# Side-chain swaps in an antibody Fv against acylphosphatase

The target is acylphosphatase: MNQTKPVKKHVYISGRVQGVGFRSFLKSNAARIGINGWVKNLPDGRVEAVFAGEKEKVARILQLAKEGPAWARVDNIEEEDQPYKNDYNGFKIKF

The starting Fv, numbered sequentially along each chain: VH: EVQLVQSGAEVKKPGSSVKVSCKASGYTFSDGILSWVRQAPGQGLEWMGVIILSKGLTNYAQKFQGRVTITADESTSTAYMELSSLRSEDTAVYYCARPDPSINTALDYWGQGTLVTVSS VL: NFMLTQPHSVSESPGKTVTISCTRSSGSIDDDFVQWYQQRPGSAPTTVIYEDNKRHSGVPDRFSGSIDSSSNSASLTISGLKTEDEADYYCQSLDESINGMVFGGGTKLTVL

This is the structural model for those sequences.
């Protein structure tokens, strides 16, 4: 039986995405879904994140990121595929 | 100019319900986020809940869950807050409030407040 | 969910500077923007500071907001205190865990 190959996505999220609980929203949902990686605020007002895990689960967290928490306005998400290397233990907020 | 105009003061008996209206003008109602906030005499501000029309969401503070219902009628640009099973502790000024759509963080526009008095 | 704790009251003389604190009980103060409202007796609140440190339209530059990550708190600072600044002041933040808002308990500012 073939297994779903894990993937790693590096994303930049634009809009009104800082100061609206976005990092906590992603951390909570990533923990629930089983996604590894991290999220942080950038000085230019964007949110940067890495999502690593099963392809279906990464697609799910990406869809949640496009919606954002209730008070966010997500204008765009830039995505880049990266090689999966099992680099992360859990999903954490970086500063 | 954004305006929020609320219905008039009400006197209610314990165990009854009250429905306060908040008519909005000066902005596109369907883009709106509108909160209800109350203030008992001499007390602080207490958030009750929100309706986020653009996302089709309502959400309520845990204290009011099961007793509060927030609705909106887009055809009249009017939001409503209904509080049931009233007690004397529910005596307060009830405000509707919303952020500026371009900023969307602070509650920049407030209705004039509606005094609801619960007494026998 | 979390609480925002403010001193119940503060007082200071005209011309002096006062600072009103707003301490977050759990989670990081840096996660959610802090707003500050002024409320005079008999009136609805008005926005003074939004997004931590931005003054709302028409607010004098003697009002400022700041964040102190190490104490997990926000502050409203009013310099050159005037008698017209006498009011109640509330901090407010979003609470992502409940998709809601949290207000601080409020601070009564008295100008002697």
């Amino acid at each position: 039986m073939n297994q779903t190959k894990p993937v790693k996505k590096h994303v930049y999220i634009s809009g009104r995405v800082q100061g609206v609980g976005f990092r906590s929203f992603l951390k909570s949902n990533a923990a629930r879904i089983g996604i590894n990686g991290w999220v942080k605020n950038l000085p230019d007002g964007r949110v940067e994140a890495v999502f690593a895990g099963e392809k279906e689960k990464v697609a799910r967290i990406l869809q949640l990121a496009k919606e954002g928490p209730a008070w966010a306005r997500v204008d765009n998400i830039e995505e880049e595929d990266q090689p999966y290397k099992n680099d992360y233990n859990g999903f954490k907020i970086k500063f | 100019e954004v305006q929020l105009v609320q219905s008039g003061a009400e006197v209610k008996k314990p165990g009854s319900s009250v429905k306060v209206s908040c008519k909005a003008s000066g902005y596109t109602f369907s883009d709106g986020i509108l909160s209800w906030v109350r203030q008992a005499p001499g007390q602080g501000l207490e958030w009750m809940g929100v309706i986020i029309l653009s996302k089709g969401l309502t959400n309520y503070a845990q204290k009011f869950q099961g007793r509060v219902t927030i609705t909106a009628d887009e055809s009249t640009s009017t939001a409503y807050m209904e509080l049931s099973s009233l007690r004397s502790e529910d005596t307060a000024v009830y405000y509707c409030a919303r952020p500026d759509p371009s900023i969307n963080t602070a509650l920049d526009y407030w209705g004039q407040g509606t005094l609801v008095t619960v007494s026998s | 969910n979390f609480m925002l704790t403010q001193p119940h009251s503060v007082s200071e003389s005209p011309g002096k500077t006062v600072t009103i604190s707003c301490t977050r009980s759990s989670g990081s103060i840096d996660d959610d923007f802090v707003q500050w409202y002024q409320q005079r007796p008999g009136s609805a609140p008005t926005t003074v500071i939004y997004e931590d440190n931005k003054r709302h339209s028409g607010v004098p530059d003697r009002f400022s907001g700041s964040i102190d990550s190490s104490s997990n708190s926000a502050s409203l600072t009013i310099s050159g205190l005037k008698t017209e600044d006498e009011a109640d002041y509330y901090c407010q933040s979003l609470d992502e865990s409940i998709n809601g808002m949290v207000f601080g308990g409020g601070t009564k500012l008295t100008v002697l």

All structures and binding outcomes here are computed predictions, and none has been tested by experiment.

Step 1. The starting Fv, the first parent, receives heavy-chain Ile103Thr and light-chain Asn53Lys/Asn99Asp. Ile103 makes a backbone hydrogen bond to target Arg16, Asn99 rests on target Ala70, and Asn53 has no steady partner. Predicted binding is reduced, so the parent stays. The variant cannot be placed reliably on the target, leaving the cause open.

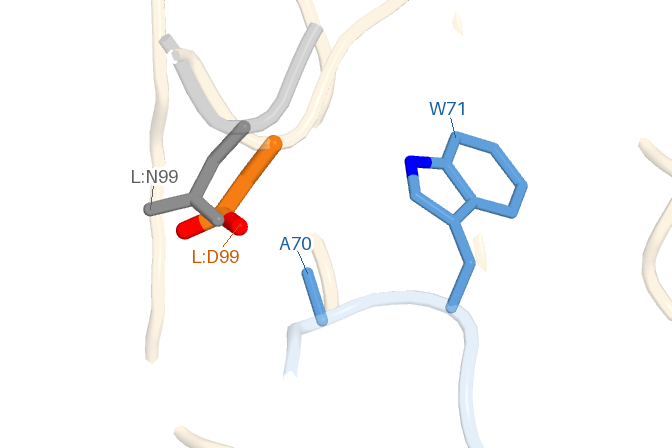
Light-chain Asn99Asp, with the old side chain gray, the new one orange, and target Ala70 and Trp71 blue. The close-ups each come from a single predicted structure, whose polar contacts are dashed; the text goes by what most predictions agree on, which may be fewer bonds.

Step 2. Heavy-chain Ser102Glu joins light-chain Leu94Phe/Asn99Asp. Ser102 grazes target Arg16, Leu94 packs against target Val20 and Trp71, and Asn99 meets target Ala70. The set is predicted to impair binding severely, and no dependable complex emerges. Crowding at position 94 or added negative charge could be responsible.

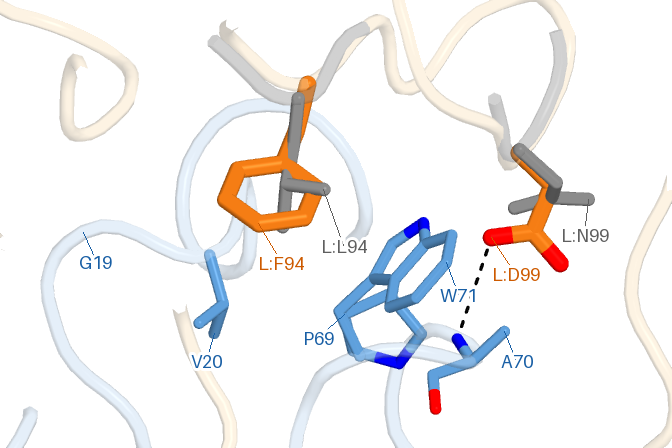
Light-chain Leu94Phe/Asn99Asp near target Val20, Ala70 and Trp71.

Step 3. The swaps are light-chain Asp31Ser/Asp32Asn/Glu96Asp. Asp31 brushes target Gly21, Arg23 and Ser24, Asp32 hydrogen-bonds to the Gly21 backbone, and Glu96 lies against target Gly21, Ser24 and Phe25. Predicted binding is improved, and this becomes the parent. All three new residues touch only lightly, while light-chain Asn99 gains a backbone hydrogen bond to target Trp71. Shedding negative charge may help, but the contacts offer no clear explanation.

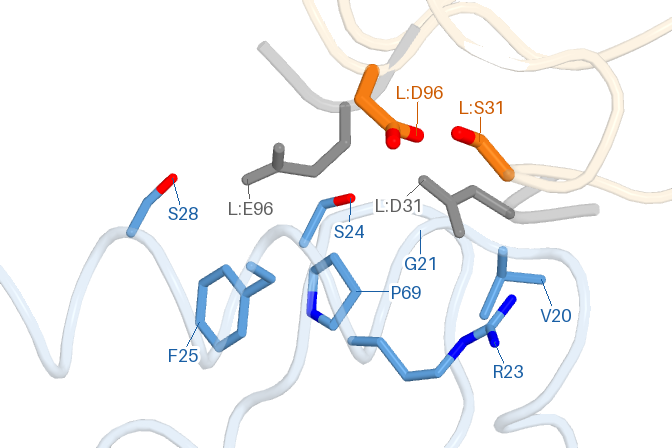
Light-chain Asp31Ser/Glu96Asp near target Gly21, Arg23, Ser24 and Phe25.

Step 4. Heavy-chain Asn104Gly accompanies light-chain Ser31Asp/Asn32Thr. The outgoing residues only skim the target: Asn104 at Arg16, Ser31 at Gly21 and Arg23, and Asn32 from Gly19 to Gly21. The swaps are predicted to improve binding and are carried forward. Asp31 hydrogen-bonds to target Ser24 and, backbone to backbone, to Gly21. Thr32 packs against target Gly19 and Val20, and heavy-chain Lys55 gains a bond to the target Ala70 backbone. Gly104 still only skims Arg16. The gains probably outweigh losing Asn99's bond to Trp71 and heavy-chain Thr105's packing against Arg16.

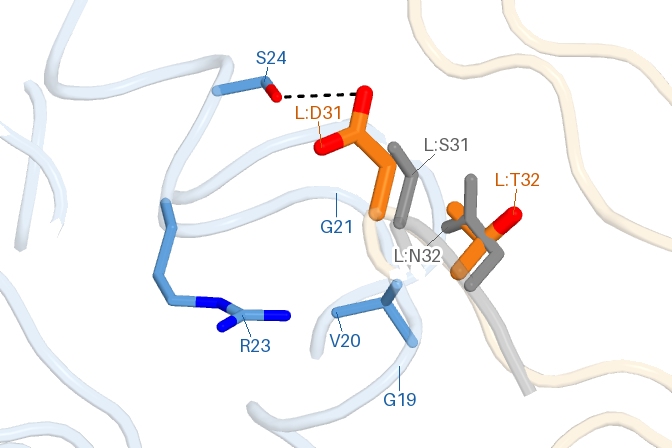
Light-chain Ser31Asp/Asn32Thr beside target Gly19, Val20, Gly21 and Ser24.

Step 5. Light-chain Phe33Leu replaces a residue that covers target Gln18 and Gly19 and shares a backbone hydrogen bond with Gly19. Predicted binding is sharply reduced. No reliable pose results, but a flat ring probably fits over glycine's exposed backbone better than branched leucine does.

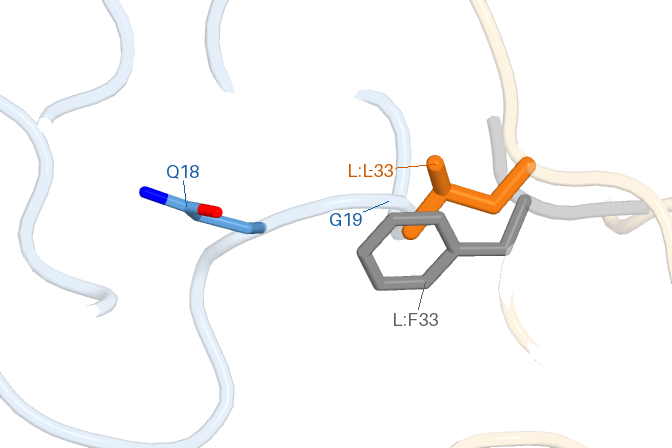
Light-chain Phe33Leu, overlaid on the parent's pose, with target Gln18 and Gly19.

Step 6. Light-chain Asp96Gln alters a residue resting on target Gly21. This swap is predicted to improve binding and enters the parent. Gln96 keeps that contact, reaches target Phe25 and hydrogen-bonds to target Ser24. Its extra methylene and neutral amide likely provide reach and bonding without the cost of burying a charge.

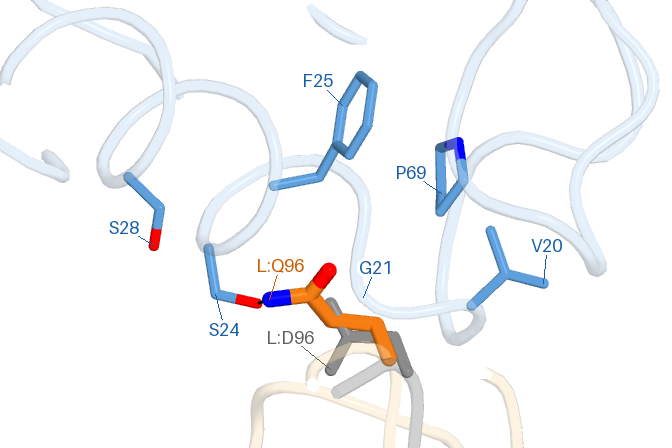
Light-chain Asp96Gln beside target Gly21, Ser24 and Phe25.

Step 7. Heavy-chain Lys55Gln is combined with light-chain Asp30Thr/Gln96Asp. Lys55 hydrogen-bonds to the target backbone at Glu67, Pro69, Ala70 and Ala72, Asp30 makes a backbone bond to target Arg23, and Gln96 holds the contacts just described. Predicted binding is greatly reduced, with no trustworthy pose. Reversing step 6 probably contributes, as may removing lysine's positive charge from the backbone carbonyls.

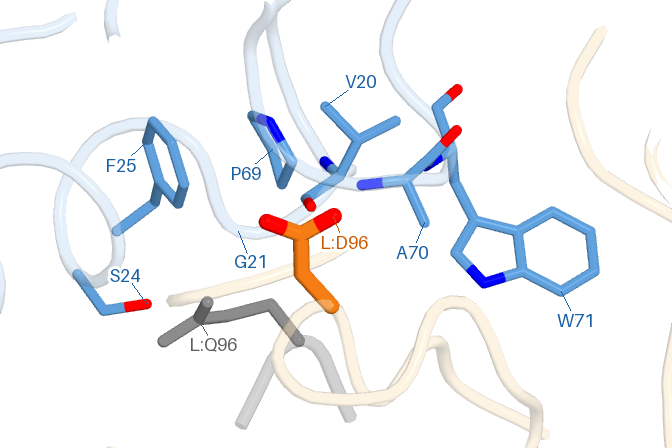
Light-chain Gln96Asp, overlaid on the parent's pose, near target Gly21, Ser24 and Phe25.

Step 8. Light-chain Thr32Asn/Gln96Asp/Asn99Asp changes the residues meeting, respectively, target Gly19 and Val20, the Ser24 region, and Ala70. Together they are predicted to impair binding heavily. The new contacts are uncertain, though lost packing and added carboxylates are plausible causes.

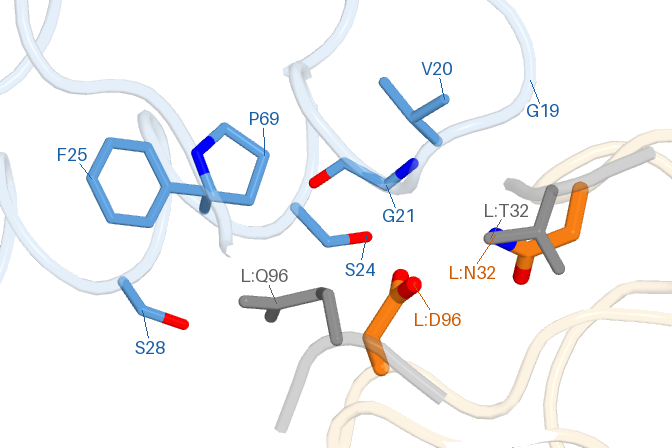
Light-chain Thr32Asn/Gln96Asp near target Gly19, Val20, Ser24 and Phe25.

Step 9. Next comes light-chain Asp31Thr/Gln96Thr/Gly100Ile. Asp31 and Gln96 both engage target Gly21 and Ser24, while Gly100 grazes target Trp71. Predicted binding is reduced. Thr31 touches only lightly, Thr96 packs against target Val20 and Gly21, Ile100 finds no steady partner, and light-chain Leu94 loses Val20. The missing hydrogen bonds to Ser24 and Gly21 may explain the decline.

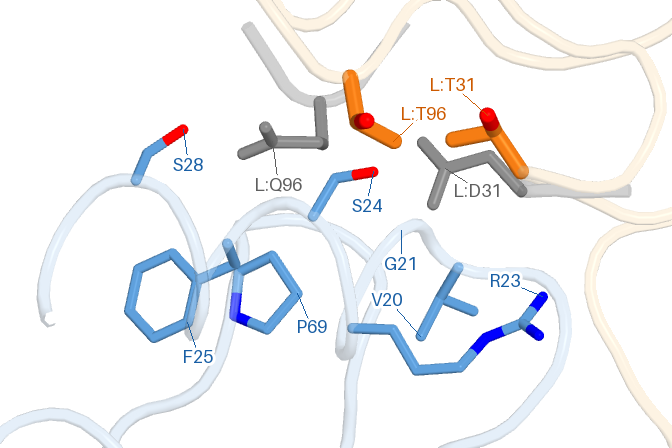
Light-chain Asp31Thr/Gln96Thr with target Val20, Gly21 and Ser24.

Step 10. Heavy-chain Asp31Gln changes a residue with no lasting target contact. Predicted binding is essentially unchanged, and the parent is retained. Glutamine finds no partner either, suggesting that this position lies outside the working interface.

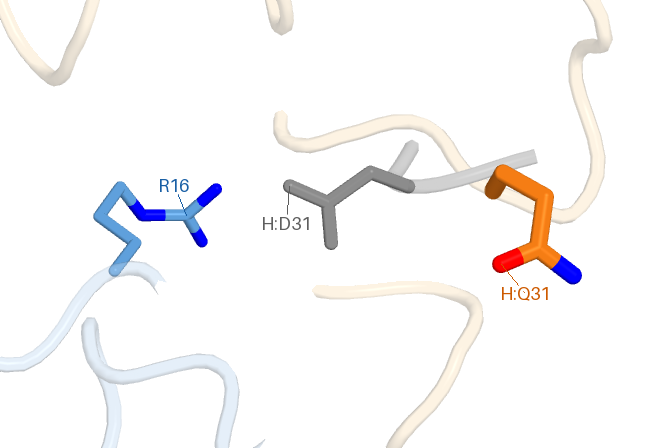
Heavy-chain Asp31Gln with target Arg16.

Step 11. In light-chain Leu94Asn/Gln96Glu/Asn99Ala, the outgoing leucine contacts target Val20 and Trp71, the glutamine target Gly21, Ser24 and Phe25, and the asparagine target Ala70. Predicted binding is much reduced. Asn94 keeps only Trp71, and Ala99 merely brushes Ala70 and Trp71. Glu96 lies against target Phe25 and Pro69, bonding to the Ala70 backbone instead of Ser24. Poorer cover of hydrophobic Val20 may be part of the cost.

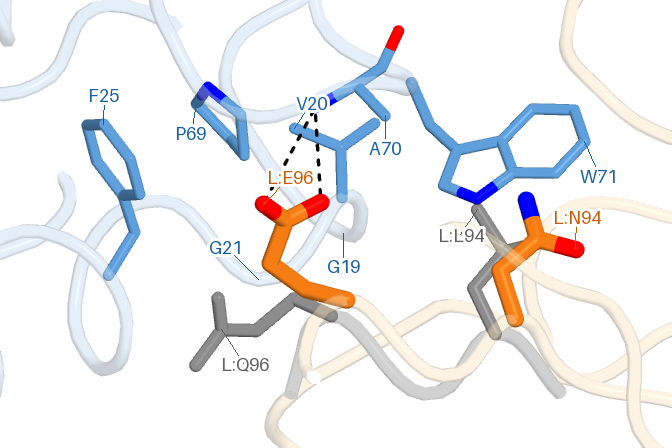
Light-chain Leu94Asn/Gln96Glu among target Val20, Phe25, Pro69, Ala70 and Trp71.

Step 12. Heavy-chain Gly104Trp puts a large ring where glycine scarcely reaches target Arg16. The swap is predicted to improve binding, giving a new parent. Trp104 packs against target Arg16, Val20 and Trp71, and light-chain Asp31 gains a bond to the target Ser24 backbone. The indole probably fills vacant space and shields nonpolar surface from water.

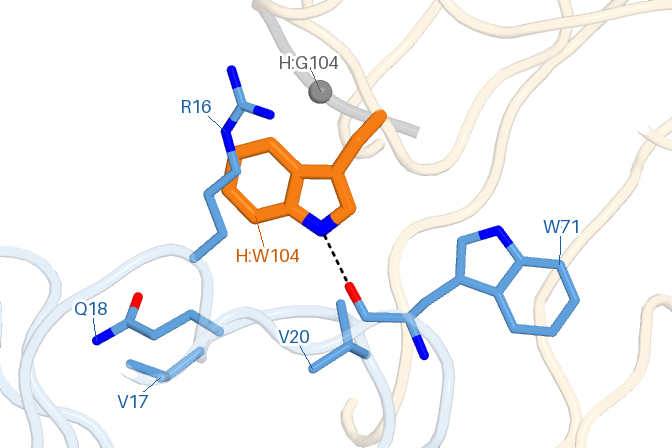
Heavy-chain Gly104Trp with target Arg16, Val20 and Trp71.

Step 13. Heavy-chain Trp104Gly removes that ring, while light-chain Thr32Asn/Asn99Ala replaces the partners of target Gly19, Val20 and Ala70. Predicted binding is steeply reduced. Gly104 has no steady contact, Asn32 touches faintly, and light-chain Asp31 and Gln96 each lose a bond to target Ser24. Ala99 makes a backbone bond to target Trp71, apparently too little to offset these losses.

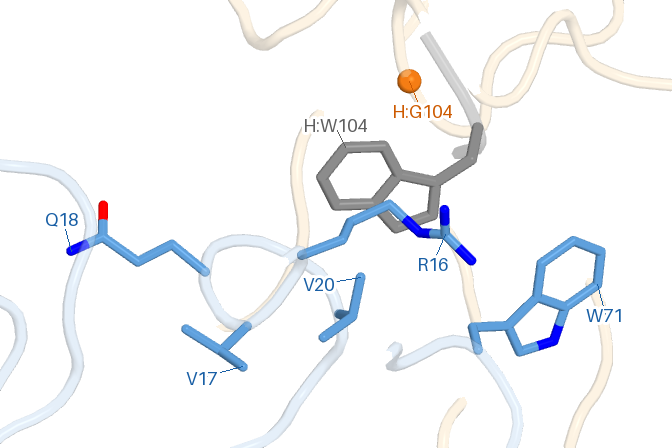
Heavy-chain Trp104Gly with target Arg16, Val20 and Trp71.

Step 14. Light-chain Thr32Phe enlarges the side chain lying against target Gly19 and Val20. This alone is predicted to impair binding severely. The variant has no reliable placement, and the ring is probably too bulky to sit so near the target backbone.

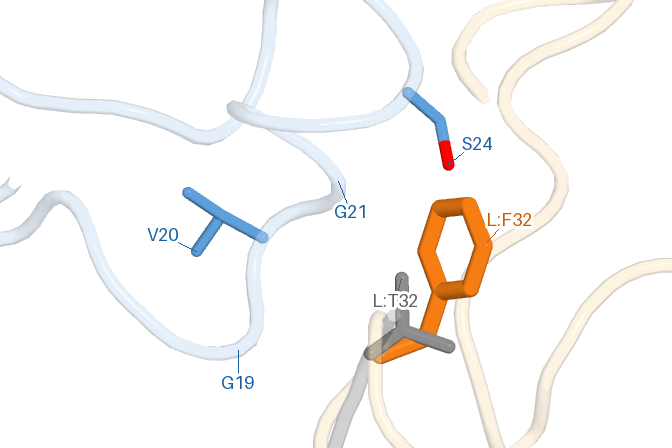
Light-chain Thr32Phe beside target Gly19, Val20, Gly21 and Ser24.

Step 15. Heavy-chain Pro101Phe replaces a proline in glancing contact with target Arg16. Predicted binding is reduced. Phenylalanine makes no steady contact, and so small a difference explains little. Proline may instead help shape its own loop.

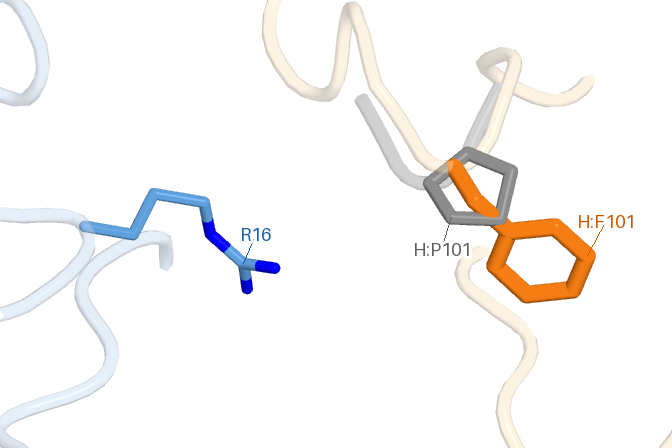
Heavy-chain Pro101Phe with target Arg16.

Step 16. Heavy-chain Lys55Tyr comes with light-chain Asp30Lys/Leu94Ile. Lys55 bonds to the target backbone between Glu67 and Ala72, Asp30 bonds to target Arg23, and Leu94 contacts target Val20 and Trp71. Predicted binding is greatly reduced, and the Fv sits differently. Tyr55 meets target Arg16 and bonds to the Gln18 backbone, Lys30 grazes target Arg32, and Ile94 rests on target Ala70 and Trp71. Losing Lys55's bonds may release an anchor, though no swap is isolated.

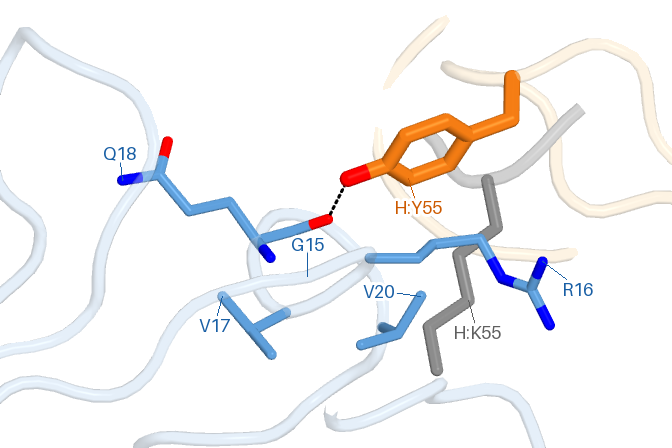
Heavy-chain Lys55Tyr near target Arg16 and Gln18, with the parent overlaid on the new pose.

Step 17. Light-chain Thr32Asn/Leu94Met/Gly100Val alters Thr32 on target Gly19 and Val20, Leu94 on Val20 and target Trp71, and Gly100 at the edge of Trp71. The set is predicted to impair binding heavily. Met94 and Val100 keep similar contacts, but Asn32 only skims the target. Light-chain Asp31 and Phe33 lose their bonds to the target backbone, although light-chain Asn99 regains its bond to Trp71. Thr32 may therefore help position its neighbors.

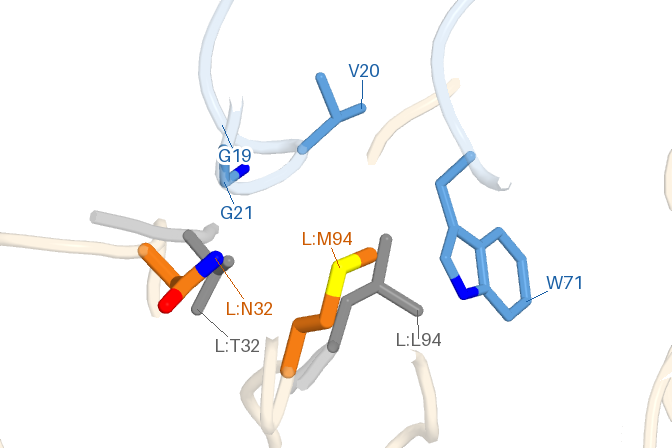
Light-chain Thr32Asn/Leu94Met with target Gly19, Val20, Gly21 and Trp71.

Step 18. The swaps are light-chain Asp31Ser/Thr32Ile/Gly100Ala. Asp31 bonds to target Gly21 and Ser24, Thr32 lies on target Gly19 and Val20, and Gly100 brushes target Trp71. Predicted binding is sharply reduced. Ala100 still brushes Trp71, but Ser31 only grazes target Arg23 and Ile32 has no steady contact. Light-chain Asp30 and Phe33 and heavy-chain Lys55 each lose a hydrogen bond, suggesting that the Fv seats less closely.

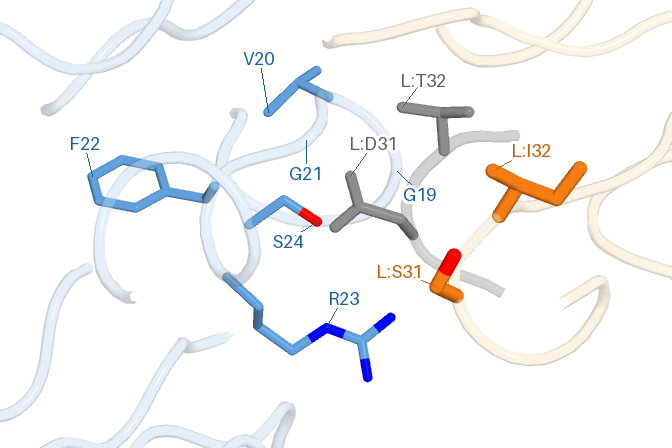
Light-chain Asp31Ser/Thr32Ile along target Gly19 to Ser24.

The best design is the parent from step 12, with predicted binding greatly improved over the start. It differs by heavy-chain Asn104Trp and light-chain Asp32Thr/Glu96Gln: VH: EVQLVQSGAEVKKPGSSVKVSCKASGYTFSDGILSWVRQAPGQGLEWMGVIILSKGLTNYAQKFQGRVTITADESTSTAYMELSSLRSEDTAVYYCARPDPSIWTALDYWGQGTLVTVSS VL: NFMLTQPHSVSESPGKTVTISCTRSSGSIDDTFVQWYQQRPGSAPTTVIYEDNKRHSGVPDRFSGSIDSSSNSASLTISGLKTEDEADYYCQSLDQSINGMVFGGGTKLTVL

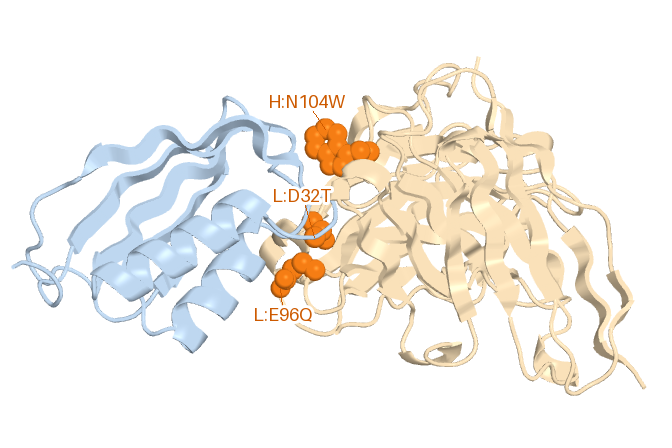
The final complex, with the target pale blue, the Fv pale orange, and side chains differing from the start as orange spheres.

Along the target's Gln18 to Gly21 loop and the adjoining helix, the predictions favor a close fit from the light chain: compact Thr32, aromatic Phe33 and long, neutral Gln96. Light-chain Asp30 and Asp31 add hydrogen bonds, although serine at 31 appears in one improved variant. Around target Val20 and Trp71, they favor a large aromatic at heavy-chain 104, alongside nonpolar light-chain Leu94 and Met101 and heavy-chain Ile33 and Val50. Heavy-chain Ile52 and light-chain Asn99 cover target Ala70, while heavy-chain Lys55 offers a charged donor to the nearby backbone.

The predictions disfavor a bulky ring at light-chain 32, leucine at light-chain 33 and phenylalanine at heavy-chain 101. Replacing heavy-chain Lys55 or light-chain Leu94 or Asn99 also looks risky, though that evidence comes only from combined swaps.